Interviewer: The target is the protein-export chaperone SecB from Lactobacillaceae: MAANDPVIQFDGYKINKLHYDTISETIYNKKFADNESDMDVSCALDYKSRNGSCIITCSIGNSIFGYRQLHLEVVGAFSLRQDISERDAKKYIATNGAAMLYPYVRTIVSVVTSLDSPKVNVLPSLNFLDAYNESQHD

The starting minibinder is: MKEAELEDEDGDRLYLFENDDGNFYFFYESRDGGFSHYVFNVPPLTKDELKERASKYFDEEKVDELLERL

A model of the two together, with the target as the first chain:
């Protein structure tokens, strides 16, 4: 009977920021010199209420059609099962939660960049468990 | 050195890791009672990128100190 419910439930998402604009060559080169994309995961957990959130933030540069940037923040909301530890709850948000949110991030990037760019940006597949484990010292 | 960690006077933590390929990762955590806020990079970073990104969450001088420990 216990543990039939999912450990983490996805309660929906929203776009916090979506900026798609042309920037100067100087700013572009400073921001995107090494990589035309970056991504951070920012998570929050209220352990008492078992409410969690995950924000995926990414910036994408494209210099084929002017010096273009896309800055995107997408927030996912999650509920955590009462019987898991705080440590596991934080991990599930950052791994399973981020993996549930990421397909929406990928879709938004592809749709927005396809509107006027000769090159569609498609974000790669990511392994959020590996990324989280690399950020931890276990 | 492949890793370094620092806790500041407010109890916020910053962890830095350099893998065998020379790529960098960070983990930042701020805790207040039963509430946690934590941040980590997904694609690996260069050293300069790590410094810029971690400094958004943790004092820049302490980020520099941690980078010297790696």
């Amino acid at each position: 009977m216990a543990a039939n419910d999912p450990v983490i439930q996805f309660d929906g998402y929203k776009i916090n920021k979506l900026h798609y604009d042309t920037i100067s060559e100087t700013i572009y080169n400073k921001k995107f010199a090494d990589n035309e994309s970056d991504m951070d995961v920012s998570c929050a957990l209220d352990y008492k209420s078992r409410n969690g959130s995950c924000i995926i933030t990414c910036s994408i540069g494209n210099s084929i059609f002017g010096y273009r940037q896309l800055h995107l923040e997408v927030v996912g909301a999650f509920s955590l099962r009462q019987d898991i530890s705080e440590r596991d709850a934080k991990k599930y948000i950052a791994t399973n939660g981020a993996a549930m949110l990421y397909p929406y991030v990928r879709t938004i990037v592809s749709v927005v960049t396809s509107l006027d760019s000769p090159k569609v940006n498609v974000l790669p597949s990511l392994n959020f468990l590996d990324a989280y484990n690399e950020s931890q010292h276990d | 050195m492949k890793e370094a960690e620092l806790e500041d006077e407010d109890g916020d933590r910053l962890y830095l890791f350099e893998n065998d390929d020379g790529n960098f990762y960070f983990f930042y955590e701020s805790r207040d009672g039963g509430f946690s806020h934590y941040v980590f990079n997904v694609p690996p970073l260069t050293k300069d990128e790590l410094k810029e990104r971690a400094s958004k969450y943790f004092d820049e001088e302490k980020v520099d100190e941690l980078l010297e420990r790696l």

Designer: All structures and binding effects here are computed estimates, untested by experiment.

Interviewer: What does the binder mutant E3I/F27S do?

Designer: Binder E3 hydrogen-bonds to target H137, and binder F27 rests against target S135 and Q136. With both replaced, computed binding goes down sharply, and no reliable complex emerges. Small, polar serine may leave that helix end uncovered, though the lost hydrogen bond could also matter.

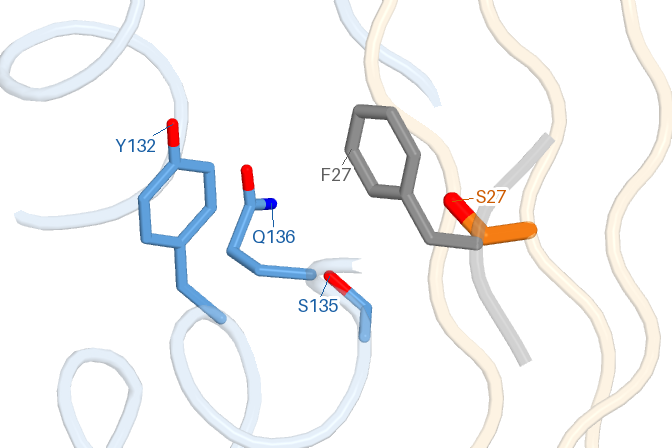
F27S is shown near target Y132, S135 and Q136, with the old side chain gray, the new one orange and target residues blue. Each close-up shows one of several predicted models, with close polar atoms joined by dashes; a bond that most other predictions lack is treated as absent in the text.

Interviewer: And V42L/R53Y, on the starting design?

Designer: Binder V42, in a loop, pairs its backbone with target M39 and touches V41, L126 and F128. The binder's helical R53 forms salt bridges with target D38 and D40. The mutant is predicted to diminish binding greatly and cannot be placed with confidence. Tyrosine cannot replace the positive charge, and leucine may crowd the loop.

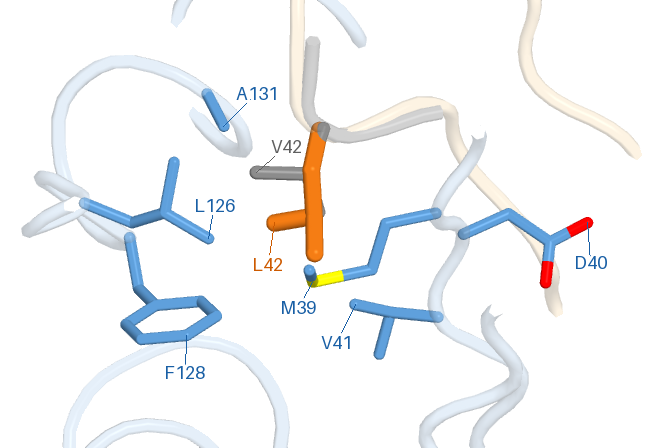
V42L appears among target M39, V41, L126 and F128.

Interviewer: What about V39K/F40I?

Designer: Both lie in the binder's fourth strand, which pairs with a target strand. V39 touches target S42, while F40 contacts target V41, A94, A131, Y132 and S135. Computed binding drops steeply, leaving no dependable arrangement. Isoleucine may fill that largely hydrophobic pocket poorly, but lysine could share responsibility.

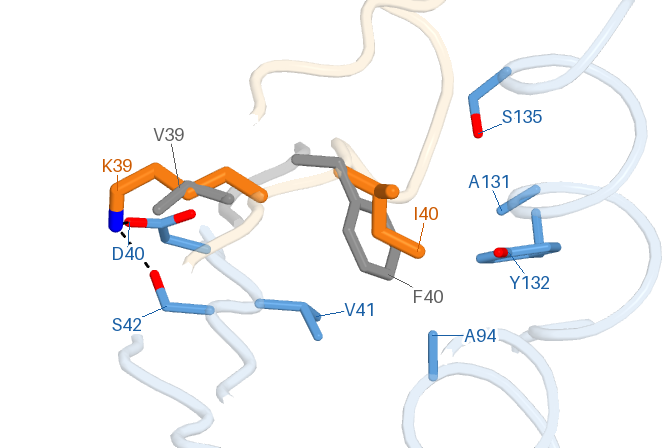
V39K/F40I is shown with target V41, S42, A94 and Y132.

Interviewer: How does N19R/F27L fare?

Designer: Binder N19, in the second strand, has no steady target contact; F27, in the third, meets target S135 and Q136. Computed binding goes up, making this the current lead. L27 touches target Y132 and S135, binder Y25 gains target A131, and R19 makes no lasting contact. Leucine may fit the helix better while staying hydrophobic, unlike serine, although neither mutation is tested alone.

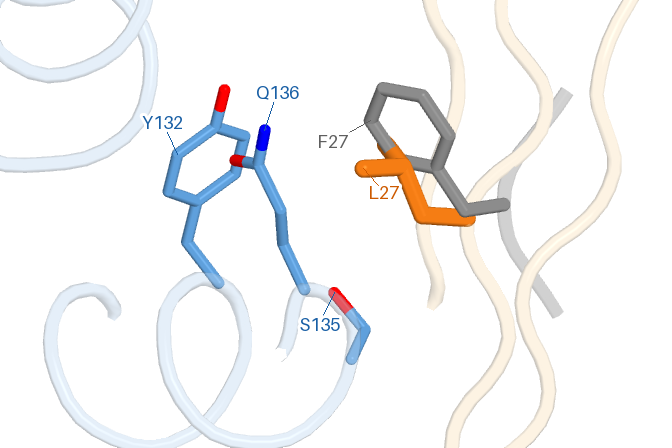
F27L sits beside target Y132, S135 and Q136.

Interviewer: What happens when that lead takes H37Y/Y38W?

Designer: Binder H37 hydrogen-bonds to target S42. Its strand neighbor Y38 lies against target C43, K90 and Y132, bonding to the backbones of C43 and K90. Computed binding falls a long way, with no trustworthy complex. Enlarging both residues may crowd the strand, or their lost side-chain hydrogen bonds may matter.

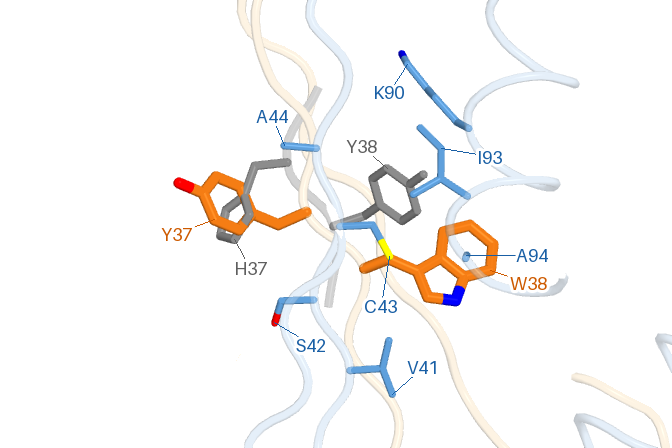
H37Y/Y38W is drawn with target S42, C43, K90 and I93.

Interviewer: And S36K/F40L?

Designer: Binder S36 pairs its backbone with target L45, and F40 occupies the pocket at target V41, A94, A131 and Y132. This pair is predicted to diminish binding severely, and its placement is uncertain. Leucine, like isoleucine, may be a poor substitute for the broad ring, though the lysine's effect is unresolved.

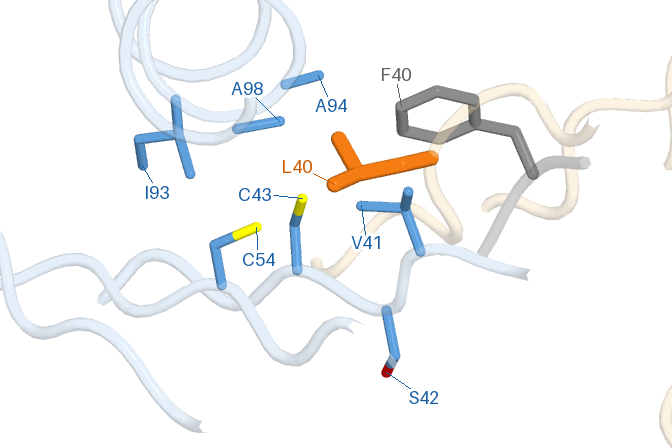
F40L, laid onto the earlier design's pose, is shown near target V41, C43 and A94.

Interviewer: What does F26L/F40L give?

Designer: Binder F26 only grazes target S135, whereas F40 fills that pocket. Again computed binding goes far down, without a credible complex. The shared F40L is a natural suspect, but F26L could disturb the binder's own fold.

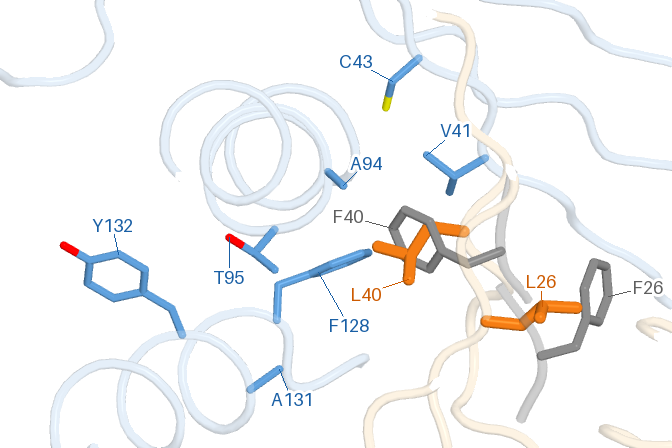
F26L/F40L appears with target V41, A94, A131 and Y132.

Interviewer: How about Y38F/F40I?

Designer: Binder Y38 hydrogen-bonds to the backbone of target K90, and both original rings touch target Y132. Computed binding goes down heavily, and no clear binding mode remains. Removing the hydroxyl at 38 and the ring at 40 probably weakens neighboring anchors.

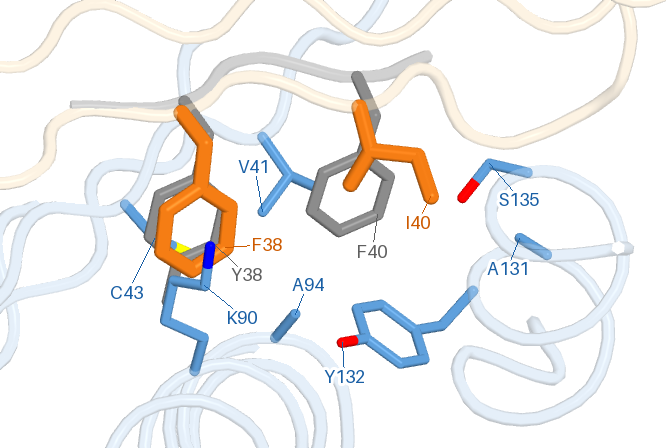
Y38F/F40I is shown against target V41, C43, K90 and Y132.

Interviewer: And F40N/N41L?

Designer: Beside the pocket-filling F40, binder N41 merely brushes target M39, D40 and A131. The mutations are predicted to diminish binding greatly, with no reliable docking. Polar asparagine probably suits the pocket poorly, and leucine next door, expected to face the other way in a strand, is unlikely to compensate.

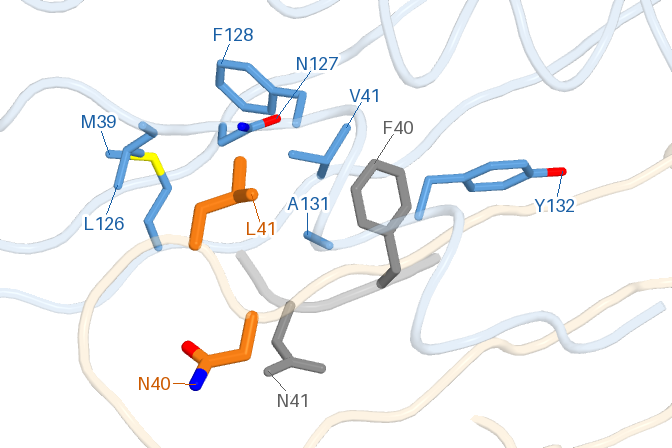
F40N/N41L, overlaid on the earlier design's pose, is shown with target M39, V41, A131 and Y132.

Interviewer: What comes of F17Y/L27E?

Designer: Binder F17 touches target E134, and L27 covers target Y132 and S135. Computed binding drops sharply. Y17 now meets target S135, Q136 and H137, while E27 hydrogen-bonds to target Q136. That bond may not repay the loss of hydrophobic contact and the cost of partly burying a charge, though F17Y may contribute.

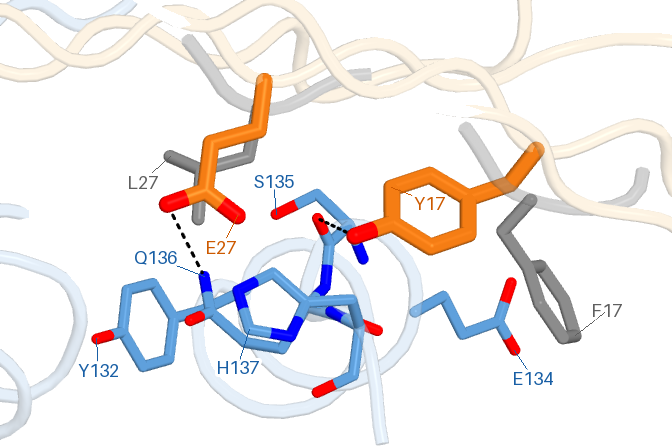
F17Y/L27E lies alongside target Y132, E134, S135, Q136 and H137.

Interviewer: What about F26L/Y38H?

Designer: Binder F26 scarcely reaches target S135, while Y38 nestles against target C43, K90 and Y132. Here computed binding goes down steeply, and the model cannot settle on a complex. Smaller, more polar histidine may underfill the site, although F26L again clouds the explanation.

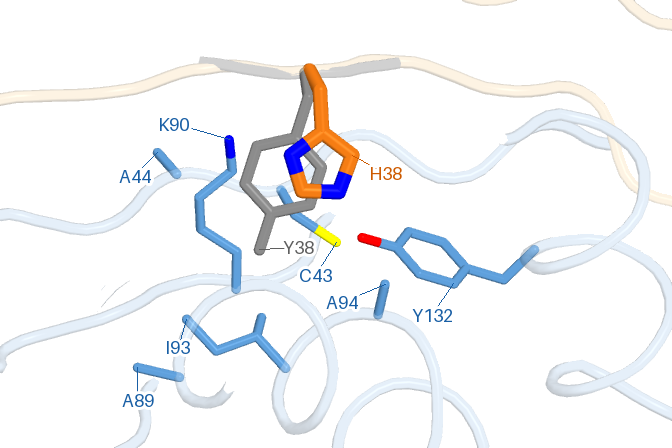
Y38H is drawn among target C43, K90, I93 and Y132.

Interviewer: And G34A/R53D?

Designer: Binder G34, in a loop, makes a backbone hydrogen bond with target Y47; R53 bridges to target D38 and D40. This mutant is predicted to diminish binding strongly. A34 keeps the bond and touches target K48, but D53 puts negative charge near target D38. Exchanging attraction for repulsion is a plausible cause.

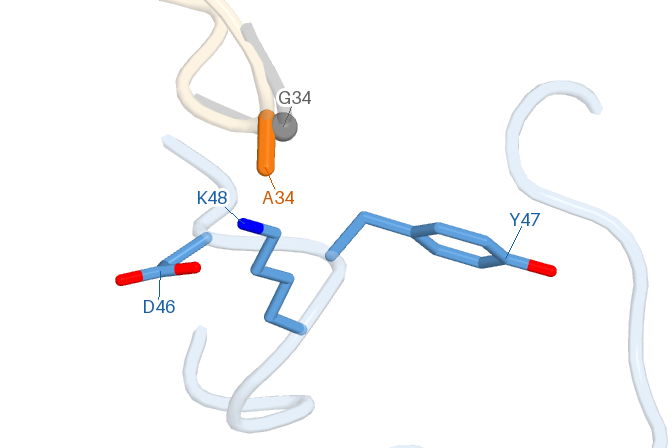
G34A is shown beside target D46, Y47 and K48.

Interviewer: How does G34A/V39I compare with the current lead?

Designer: Binder G34 bonds to target Y47, and V39 leans on target S42. Computed binding goes down. A34 again adds target K48 and I39 retains S42, while binder R31 comes near the like-charged target K90. The contacts offer no clear explanation; the loop may prefer glycine's flexibility.

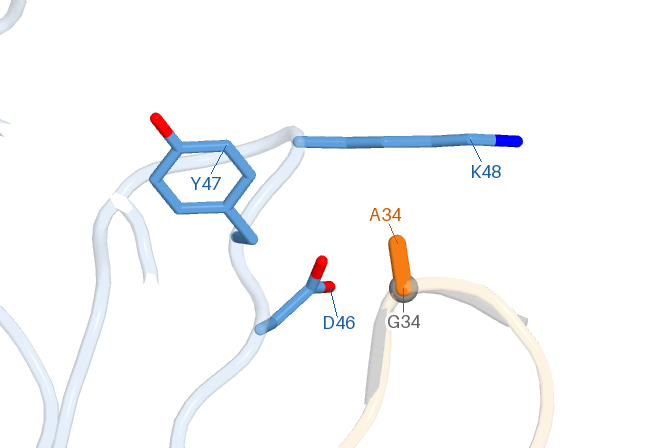
G34A appears with target D46, Y47 and K48.

Interviewer: What does Y38W/P43T do?

Designer: Binder Y38 contacts target C43, K90 and Y132, while loop residue P43 only skims target M39 and L126. The pair is predicted to boost binding and joins N19R/F27L in the current lead. W38 keeps that packing and extends to target A44, L45 and I93. T43 hydrogen-bonds to target D38 and the M39 backbone, though binder E29 loses its salt bridge to target K90. The larger ring probably fills more space, and threonine offers hydrogen-bond donors that proline lacks. Since Y38W fares badly with H37Y, its partner mutation seems to matter, and tryptophan cannot take sole credit.

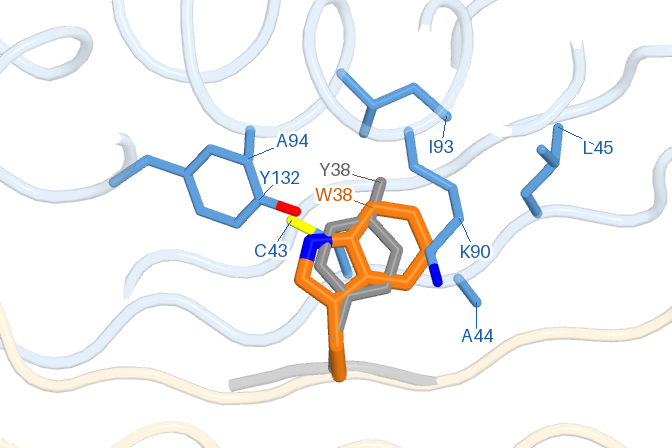
Y38W is surrounded by target C43, A44, L45, K90, I93 and Y132.

Interviewer: And Y25W/V42A on that lead?

Designer: Binder Y25 now lacks a steady target contact, and V42 touches target M39, L126 and F128. Computed binding is about unchanged, so the current lead stays. W25 reaches target A131 and E134, but A42 retains only target M39, and binder T43 loses its bond to target D38. Gains and losses may cancel.

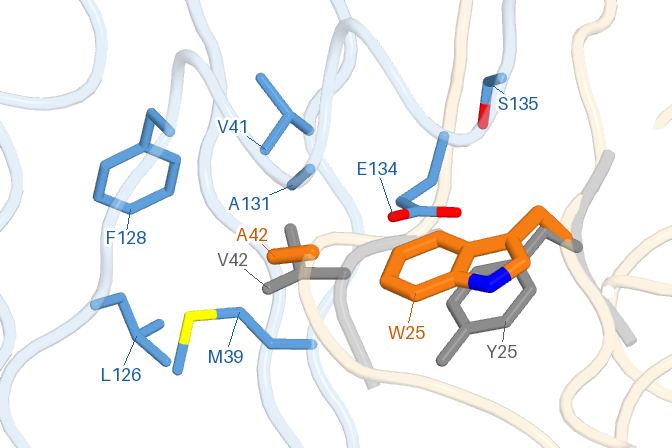
Y25W/V42A is shown with target M39, L126, F128, A131 and E134.

Interviewer: What about Y25W/L67I?

Designer: Neither binder Y25 nor L67, in the second helix, consistently touches the target. Computed binding goes down. W25 again meets target A131 and E134, and I67 makes no steady contact, while binder F40 loses target A131 and T43 loses target D38. Tryptophan may shift the interface, or beta-branched isoleucine may unsettle the helix.

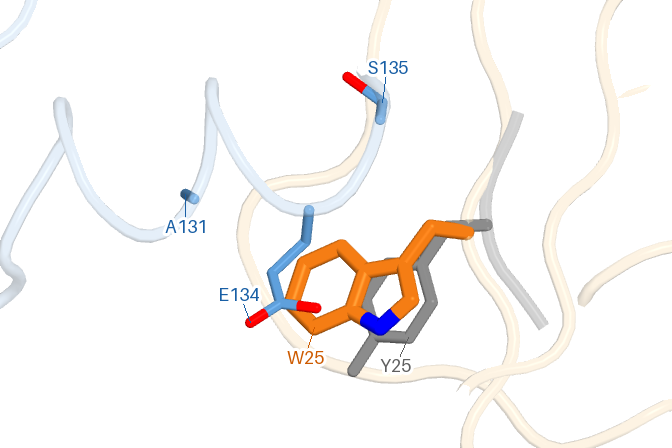
Y25W sits near target A131, E134 and S135.

Interviewer: Which design is best overall?

Designer: N19R/F27L/Y38W/P43T, with a confidently modeled interface and computed binding far above the start: MKEAELEDEDGDRLYLFERDDGNFYFLYESRDGGFSHWVFNVTPLTKDELKERASKYFDEEKVDELLERL

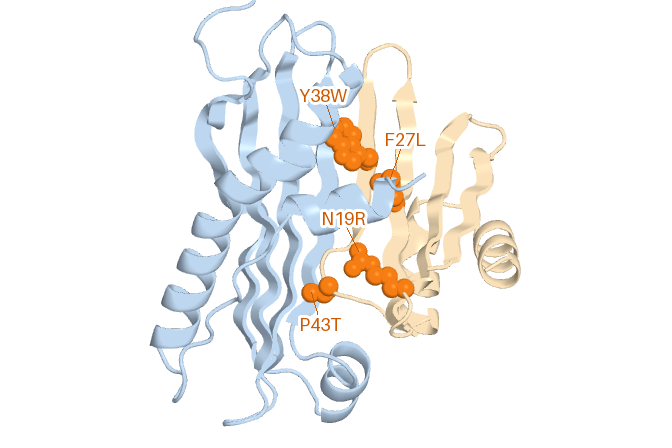
The final complex shows the target in pale blue and the binder in pale orange, with side chains changed from the start as orange spheres.

Interviewer: What does this target want from a binder?

Designer: The predictions favor backbone pairing from binder positions 34 to 43 along target Y47 to M39, supported by large aromatic side chains. Binder F40 fills the pocket around target V41, A94 and Y132, and every mutant replacing it loses heavily. W38 covers the adjoining hydrophobic surface and is favored together with hydrogen-bonding T43. They also favor hydrophobic leucine at binder 27, against target S135, and a positive residue at binder 53, facing target D38 and D40.

They disfavor smaller side chains at binder 40, polar ones at 27 and an acid at 53, and suggest keeping binder G34 and H37. Extra contacts, such as those of binder W25, need not raise computed binding. Because all the mutations come in pairs, each single-position preference remains an inference.